Refining an antibody Fv against a bacterial serine acetyltransferase

The surface covered by this antibody fragment, on a serine acetyltransferase from Bacillota, was made mostly of loops, with short stretches of strand and the end of a helix. Exposed isoleucines lay among acidic, basic and other polar side chains. All structures and binding changes described here came from computer prediction, and none was measured in the laboratory.

Target sequence: MGFNKIFYFLIKHRNNPLLGKLFTSLLKLLGLELPQSVILGKNVIFPHLGGNIVIHPDTIIGDNVNIYHGVTIGRADAHISREISKLKNIIIEDNVNLFAGAKILGKEDNLIVRSGTIVGANSVLLTSTQPNEIWVGIPAKKIGAR

Starting design: VH: QVQLQESGPGLVAPSQSLSITCTVSGFSLTAKAINWVRQPPGKGLEWLGMIVSDDYIKYNSALKSRLSISKDNSKSQVFLKMNSLHTDDTARYYCARRYQTALGYWGQGTTLTVSS VL: DIVLTQSPASLSASVGETVTITCRASGNIYYILAWYQQKQGKSPQLLVYSAANLMDGVPSRFSGSGSGTQYSLKINSLQPEDFGSYYCQHSISFLLTFGGGTKLEIK

This is the structural model for those sequences.
């Protein structure tokens, strides 16, 4: 059984009521922190499998999303408790590409990465985007459209 | 404590439009998705659509052309609007808040009767 | 689109009996299935999420199970308060779908 097949098997079965916690723990050992609460659309691909990927529990991910290694989807306010945090949801719409090491960090309200957005490698996105935009840098800025 | 409460017109003529309001308390509308579900008399549950926040909205594809969901965060209210009503739209209408992949918190529902 | 088929549509049982309600999906739903109870004149209440996780306060006589396309809700030793309607539901890609319901009546 190929490593790709094992990795995606764990993702697809992470909500198994008996074995789900084992599967999420194995995913974490493989470098993907993917909570059971995360909503995944169809054809969400991890082109380099795990590799220090962390996904916030209140994340919704649409269809045809690519998530490269080193991506963090999380809180910009991680120093305060989750109960006090003003971050609500992080939404990754359809056809988004999150390139290697990108950080998607919300601290207030919803952070929405609109459909077709590209977030460049090692970029730090702190605000919502519009459809089909290209964002790069630290902090990320819009540099174009597709 | 999470609470949801629906209010609507009760009785509407065919071909007219419906507007139902869901008023929430105990949580922020900016934080949680709100779903609309209806139940015709003696029938099952039918999902109508959902709104997460701002402009992120999904609809039941069979009803999409007639539905509109919106909200006013400052009033803690979500609105369901439906055009071109038929007698088949007679139902009890619920708003509900998501829990995990399911609907964990429900309003009491409001009955809409579509009759001439 | 995923279609959920519940069976039976109606079921009569006596207090103390054990019953099983079935929900069949038209495709693999990977444990993303919930069960609701609706008593006459009341709103639905969530009993089970993710196929087998009981909500707080739900009696242990309720159990959910299943995988792939076949899921079940089992109620051991029925109590008078368990009579009503039961619905299964799944969600994927932000869309929710309900089963047709099962009416559980006292014999």
């Amino acid at each position: 059984m190929g490593f790709n097949k094992i990795f995606y098997f764990l993702i697809k079965h992470r909500n198994n009521p008996l074995l789900g916690k084992l599967f999420t723990s194995l995913l974490k050992l493989l470098g993907l922190e993917l909570p059971q609460s995360v909503i995944l659309g169809k054809n969400v691909i991890f082109p380099h499998l795990g590799g220090n990927i962390v996904i916030h529990p209140d994340t919704i991910i649409g269809d045809n999303v690519n998530i490269y290694h080193g991506v963090t989807i999380g809180r910009a306010d991680a120093h305060i408790s989750r109960e006090i945090s003003k971050l609500k949801n992080i939404i990754i719409e359809d056809n988004v590409n999150l390139f290697a090491g990108a950080k998607i960090l919300g601290k207030e309200d919803n952070l929405i990465v609109r459909s077709g957005t590209i977030v460049g490698a090692n970029s730090v996105l702190l605000t919502s985007t519009q459809p089909n935009e290209i964002w790069v840098g630290i902090p990320a800025k819009k540099i174009g459209a597709r | 404590q999470v609470q949801l409460q629906e209010s609507g017109p009760g009785l509407v003529a065919p071909s007219q439009s419906l507007s139902i309001t869901c008023t929430v308390s105990g949580f922020s509308l900016t934080a949680k998705a709100i779903n609309w579900v209806r139940q015709p008399p003696g029938k099952g549950l039918e999902w109508l659509g959902m709104i997460v926040s701002d402009d992120y909205i999904k609809y039941n594809s069979a009803l999409k052309s007639r539905l509109s969901i919106s909200k006013d965060n400052s009033k803690s209210q979500v609105f369901l609007k439906m055009n071109s009503l038929h007698t088949d739209d007679t139902a009890r209408y619920y708003c509900a808040r998501r829990y995990q992949t399911a609907l964990g918190y429900w309003g009491q529902g409001t009955t809409l009767t579509v009759s001439s | 689109d995923i279609v959920l088929t519940q069976s039976p549509a109606s079921l009569s049982a006596s207090v103390g009996e054990t019953v099983t309600i079935t929900c069949r999906a038209s495709g693999n739903i990977y444990y993303i299935l919930a069960w609701y109870q609706q008593k006459q004149g009341k709103s639905p209440q969530l009993l089970v999420y993710s196929a087998a996780n009981l909500m707080d306060g739900v009696p242990s006589r309720f159990s959910g199970s299943g995988s792939g396309t076949q899921y079940s809700l089992k109620i051991n030793s029925l109590q008078p308060e368990d009579f009503g309607s039961y619905y299964c539901q799944h969600s994927i890609s932000f869309l929710l779908t309900f089963g047709g319901g099962t009416k559980l009546e006292i014999k």

Binder residues are marked HC (heavy chain) or LC (light chain), and unmarked residues belong to the target. Numbering runs sequentially along each chain and follows no antibody scheme. Each step made one change to the working design, the best found up to that point, and was judged against it.

In the starting model, LC Tyr30 and LC Tyr31 covered the stretch from Lys12 to Pro17, with LC Ala52 also against Pro17. LC Phe94 lay on Ile39 and Ile60, and LC Ser93 formed a hydrogen bond to Asp63. HC Arg98 also touched Ile39, HC Tyr56 rested on Ile91 and Glu93, and the backbones of HC Thr30 and HC Ala31 bonded to Asn110 and Asn89, respectively.

The first step, HC Asp55Gly in CDR-H2, made predicted binding much weaker. The aspartate had only grazed Arg114, yet without it the model could not place the binder reliably. So faint a contact hardly explained the result. Glycine has no side chain and allows the backbone unusual freedom, so the change may have unsettled the loop itself.

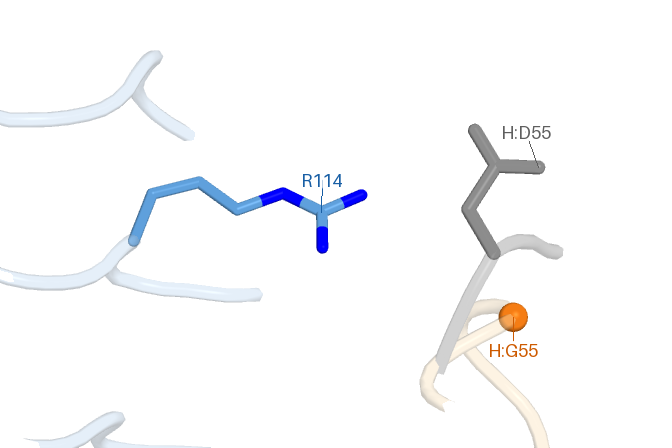
HC Asp55Gly beside Arg114, with the variant overlaid on the earlier pose; close-ups show the old side chain in gray, the new one in orange and target residues in blue. Throughout, dashed lines are the polar contacts of just the one model drawn; the description keeps to bonds found in a majority of the models.

LC Ser93Met, in CDR-L3, was predicted to bind far worse. The serine had donated a hydrogen bond to Asp63, and the variant had no dependable binding pose. Methionine is longer and has no hydroxyl, so it probably suited the space beside this carboxylate poorly in both size and polarity.

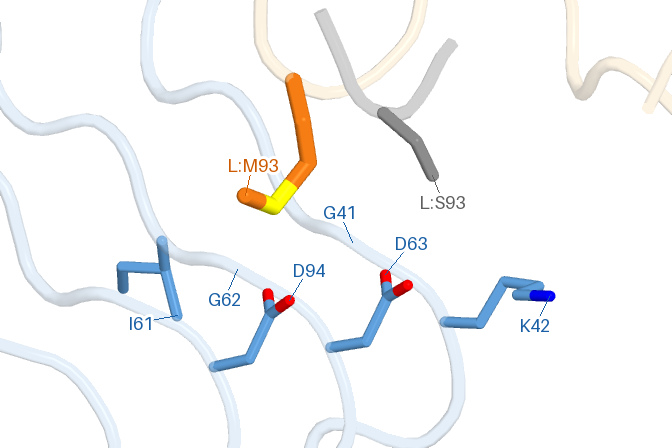
LC Ser93Met with target residues Gly41, Lys42, Gly62, Asp63 and Asp94.

HC Thr101Tyr, in CDR-H3, came out far ahead in the prediction. The threonine had made no consistent contact with the target. Tyrosine reached across, lay against Ile39 and formed a hydrogen bond to the backbone of Leu40. Its shape seemed well matched to the site, with a ring to cover a nonpolar side chain and a hydroxyl at the tip to meet exposed main chain. The variant became the working design.

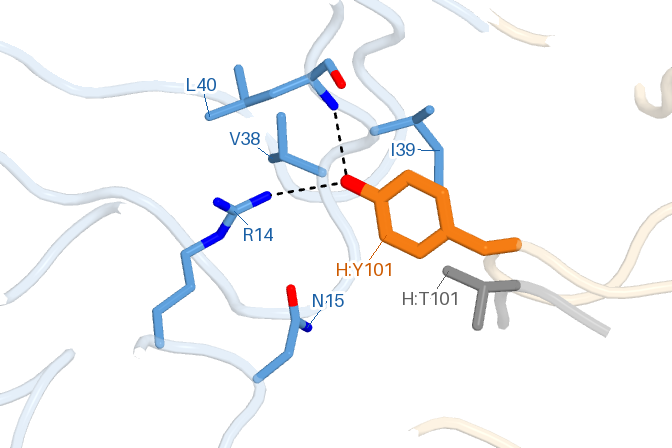
HC Thr101Tyr with target residues Arg14, Asn15, Val38, Ile39 and Leu40.

With HC Tyr101Asn, predicted binding was weaker. Asparagine can form hydrogen bonds, but it was apparently too short to use them here and, like the original threonine, found no lasting partner. LC Ile92 gained a contact with Lys42, while the working design's salt bridges from HC Asp55 to Arg114 and from HC Lys58 to Asp94 disappeared. The effects thus extended well beyond the changed loop. The tyrosine was retained.

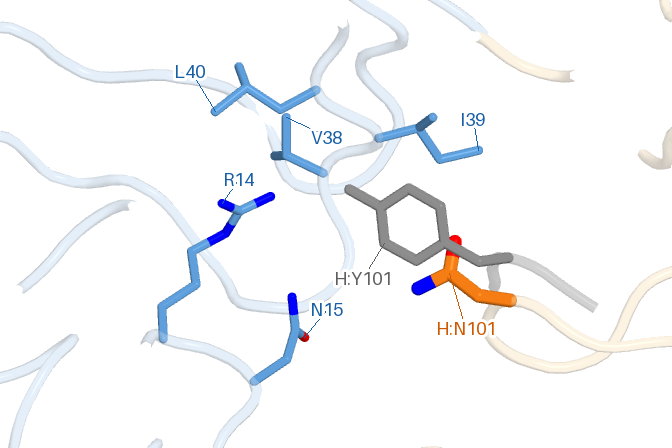
HC Tyr101Asn with target residues Arg14, Asn15, Val38, Ile39 and Leu40.

The next step, HC Thr30Ser in CDR-H1, gave stronger predicted binding. Both residues bonded to Asn110 through the backbone, so the contacts offered no clear explanation. Serine keeps the hydroxyl of threonine but lacks its methyl branch, which may have let the loop sit more comfortably against the target. The change was carried forward alongside HC Tyr101.

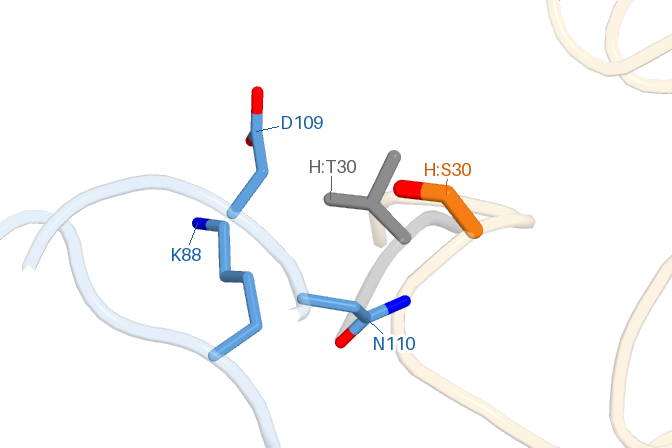
HC Thr30Ser with target residues Lys88, Asp109 and Asn110.

HC Tyr56Phe, in CDR-H2, fell behind in the prediction. In the working design, the tyrosine lay against Glu93 and Asp94 and formed a hydrogen bond to Asp94. Phenylalanine still made contact, now with Gly62, Ile91 and Glu93, but had no hydroxyl with which to make that bond. In addition, HC Asp55 came close to the similarly charged Glu93, and LC Ser93 touched Lys42. The hydroxyl probably helped to hold the ring, and the loop with it, in register on this acidic patch. The tyrosine stayed.

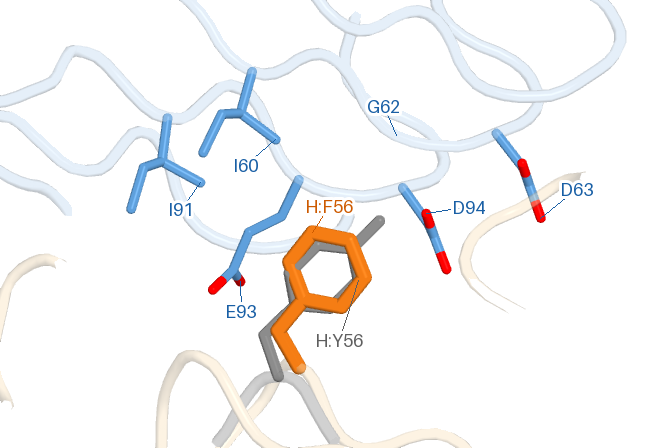
HC Tyr56Phe with target residues Ile60, Gly62, Ile91, Glu93 and Asp94.

The variant HC Asp55Gln was predicted to bind worse and was set aside. By this stage the aspartate formed a salt bridge with Arg114. The longer, neutral glutamine rested against Ile112 and Arg114 without a polar bond to either, and the backbone bond from HC Ser30 to Asn110 was lost as well. Added nonpolar contact apparently did not make up for the missing polar interactions.

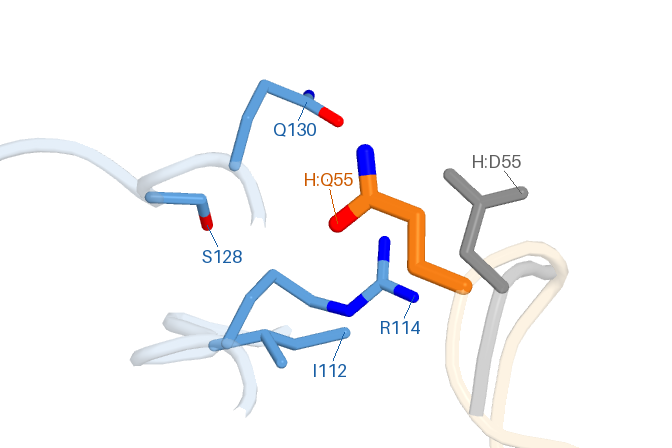
HC Asp55Gln with target residues Ile112, Arg114, Ser128 and Gln130, the earlier binder overlaid on the variant's pose.

LC Ser93His left predicted binding much weaker. Histidine gave up the serine's bond to Asp63, lying instead against Gly41 and Lys42 and bonding to the backbone of Gly41. CDR-H3 also changed partners: HC Arg98 touched Ile39, and HC Tyr101 exchanged its bond to Leu40 for bonds to Arg14 and the backbone of Val38. New contacts can therefore accompany a poorer fit. Taken with the methionine result, this suggested that the position needed a small residue able to bond to Asp63, and the serine was kept.

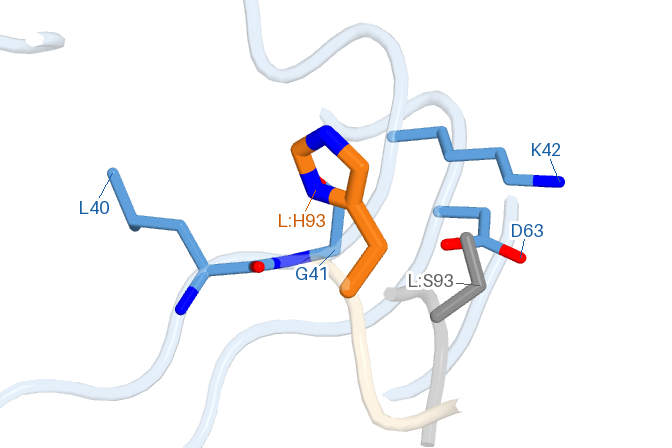
LC Ser93His with target residues Leu40, Gly41, Lys42 and Asp63.

LC Ser50Tyr, in CDR-L2, came out behind the working design in the prediction and was not adopted. The serine had only brushed Asn15 and Pro17, whereas tyrosine lay against Asn15 and bonded to the backbone of Gln36. These contacts looked favorable and did not account for the outcome. The ring may have been awkward to accommodate, but in any case the substitution of tyrosine for a small residue did not repeat its success at HC position 101.

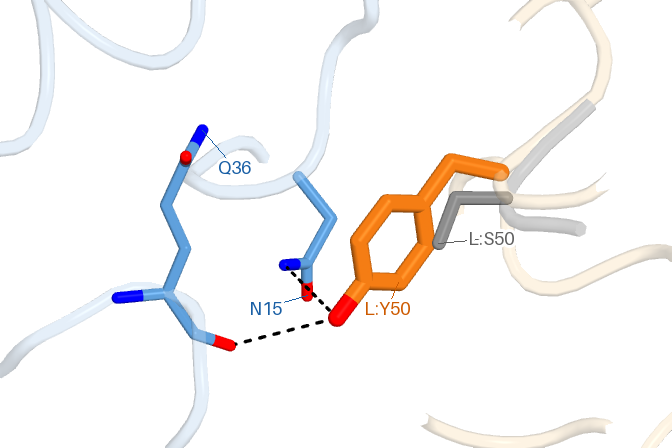
LC Ser50Tyr with target residues Asn15 and Gln36.

For HC Tyr56Arg, predicted binding was far weaker. A positive charge might seem a natural partner for Glu93 and Asp94, but the tyrosine's packing and hydrogen bond gave way to a complex that could not be modelled with confidence. Since phenylalanine had cost less, the site seemed to favor a flat, rigid ring, preferably with a hydroxyl, over a flexible charged chain. The working design was unchanged.

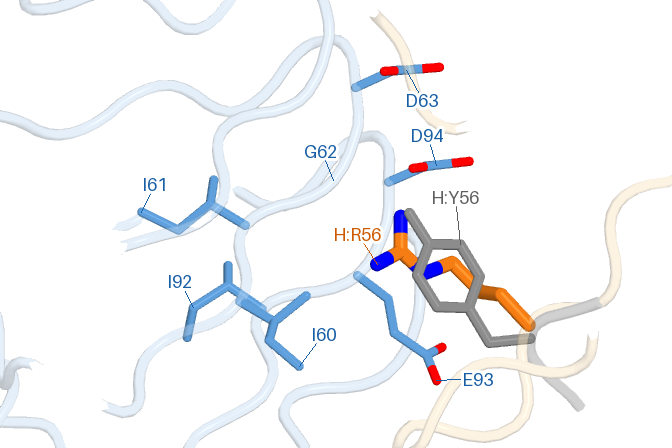
HC Tyr56Arg overlaid on the earlier pose, with target residues Ile60, Gly62, Asp63, Glu93 and Asp94.

LC Phe94Arg, in CDR-L3, was predicted to bind much worse. The phenylalanine had covered Ile39 and Ile60, and with arginine no convincing pose emerged. Isoleucine side chains offer nothing to compensate a buried charge, so the change probably both removed a hydrophobic anchor and imposed a cost for stripping water from the arginine. The phenylalanine remained.

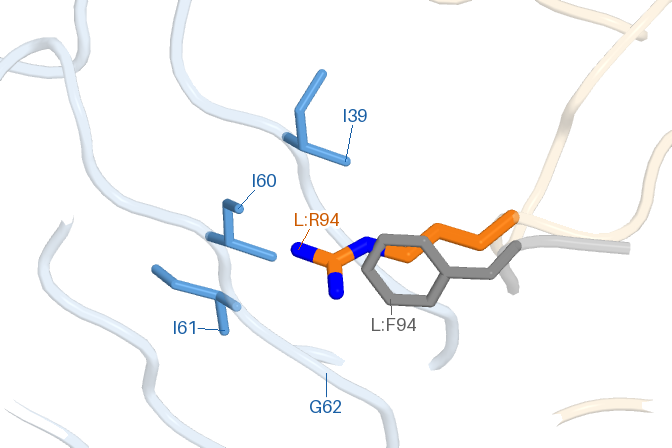
LC Phe94Arg overlaid on the earlier pose, with target residues Ile39, Ile60, Ile61 and Gly62.

HC Ala31Arg, in CDR-H1, weakened predicted binding. Like alanine, arginine lay against Lys88 and kept the backbone bond to Asn89, so the contacts alone did not reveal the cause. The longer side chain found no new partner, and its positive charge next to a lysine may have been a liability. Alanine was kept.

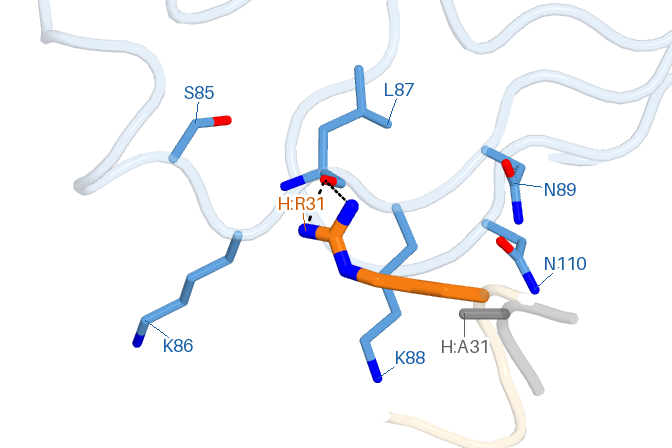
HC Ala31Arg with target residues Lys86, Leu87, Lys88, Asn89 and Asn110.

HC Tyr101Leu finished far behind in the prediction and was discarded. Leucine preserved contact with Ile39 but could not bond to the backbone of Leu40. Elsewhere, HC Asp55 gained a backbone bond to Arg114, while the bond from HC Ser30 to Asn110 and the salt bridge from HC Lys58 to Asp94 were lost. Neither a nonpolar side chain nor a short polar one had matched tyrosine, which suggested that its reach, ring and hydroxyl worked together.

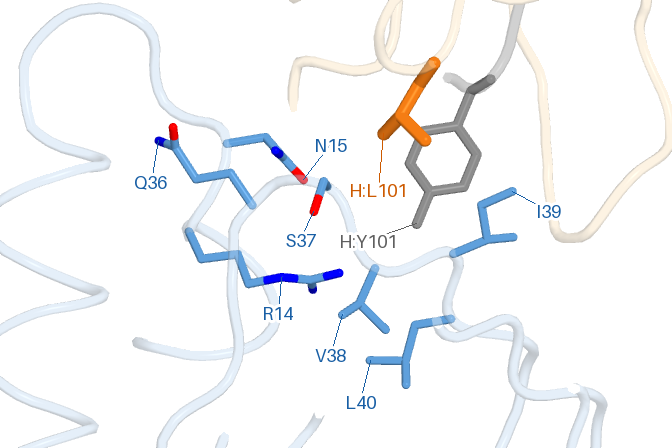
HC Tyr101Leu with target residues Arg14, Asn15, Val38, Ile39 and Leu40.

HC Asp55Ser was predicted to bind better. Serine gave up the salt bridge but stayed against Arg114, forming hydrogen bonds to both Arg114 and Glu93, and LC Phe94 gained contact with Ile61. A hydroxyl can donate and accept hydrogen bonds, which suits a place between opposite charges, whereas aspartate would attract one and repel the other. Given the results with glycine and glutamine, a short polar side chain appeared to matter more than a negative charge. The change entered the working design.

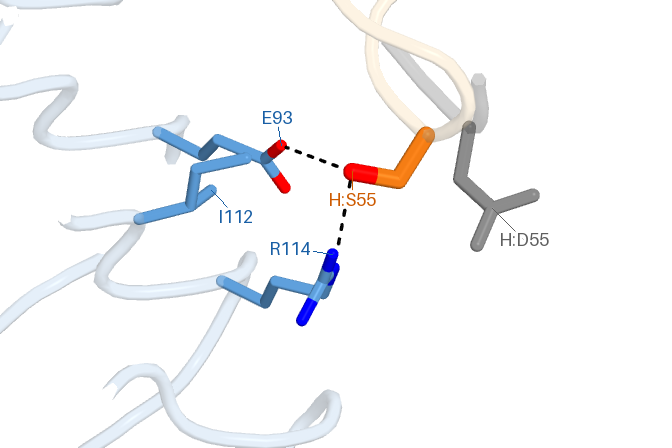
HC Asp55Ser with target residues Glu93, Ile112 and Arg114.

The best design overall thus carried HC Thr30Ser/Asp55Ser/Thr101Tyr and the original light chain. It was predicted to bind far better than the starting design, with a confidently modelled interface in which HC Ser28 and HC Ser30 also formed hydrogen bonds to Lys88.

Final design: VH: QVQLQESGPGLVAPSQSLSITCTVSGFSLSAKAINWVRQPPGKGLEWLGMIVSDSYIKYNSALKSRLSISKDNSKSQVFLKMNSLHTDDTARYYCARRYQYALGYWGQGTTLTVSS VL: DIVLTQSPASLSASVGETVTITCRASGNIYYILAWYQQKQGKSPQLLVYSAANLMDGVPSRFSGSGSGTQYSLKINSLQPEDFGSYYCQHSISFLLTFGGGTKLEIK

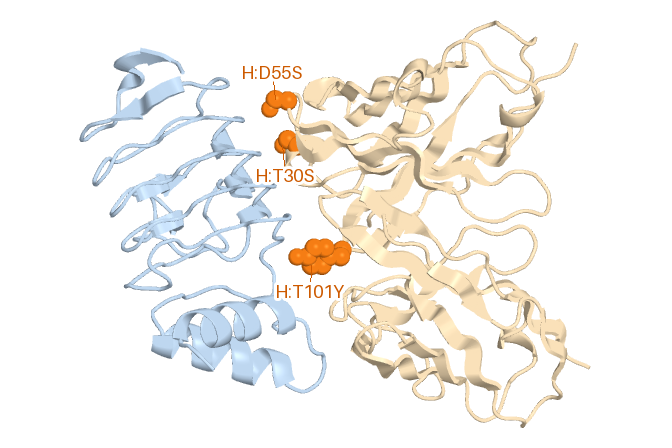
The whole final complex, with the target in pale blue, the binder in pale orange and side chains that differ from the start as orange spheres.

The predictions favored aromatic cover for the target's exposed isoleucines: tyrosine at HC 101, lying on Ile39 and bonding to the backbone of Leu40, and phenylalanine at LC 94, over Ile39, Ile60 and Ile61. At the charged sites they favored hydroxyl groups, with tyrosine at HC 56 for Asp94, serine at LC 93 for Asp63, and serine at HC 55 between Glu93 and Arg114. Small residues were preferred at HC 30 and HC 31, where the backbone bonded to the target, and at LC 50. LC Tyr30, LC Tyr31 and HC Lys58 also supported the modelled interface, although they were never varied. The choices to avoid, by these predictions, were arginine in place of an interface ring or beside Lys88, bulky residues at LC 93 or LC 50, glycine or glutamine at HC 55, and replacements at HC 56 or HC 101 that gave up the tyrosine's hydrogen bond.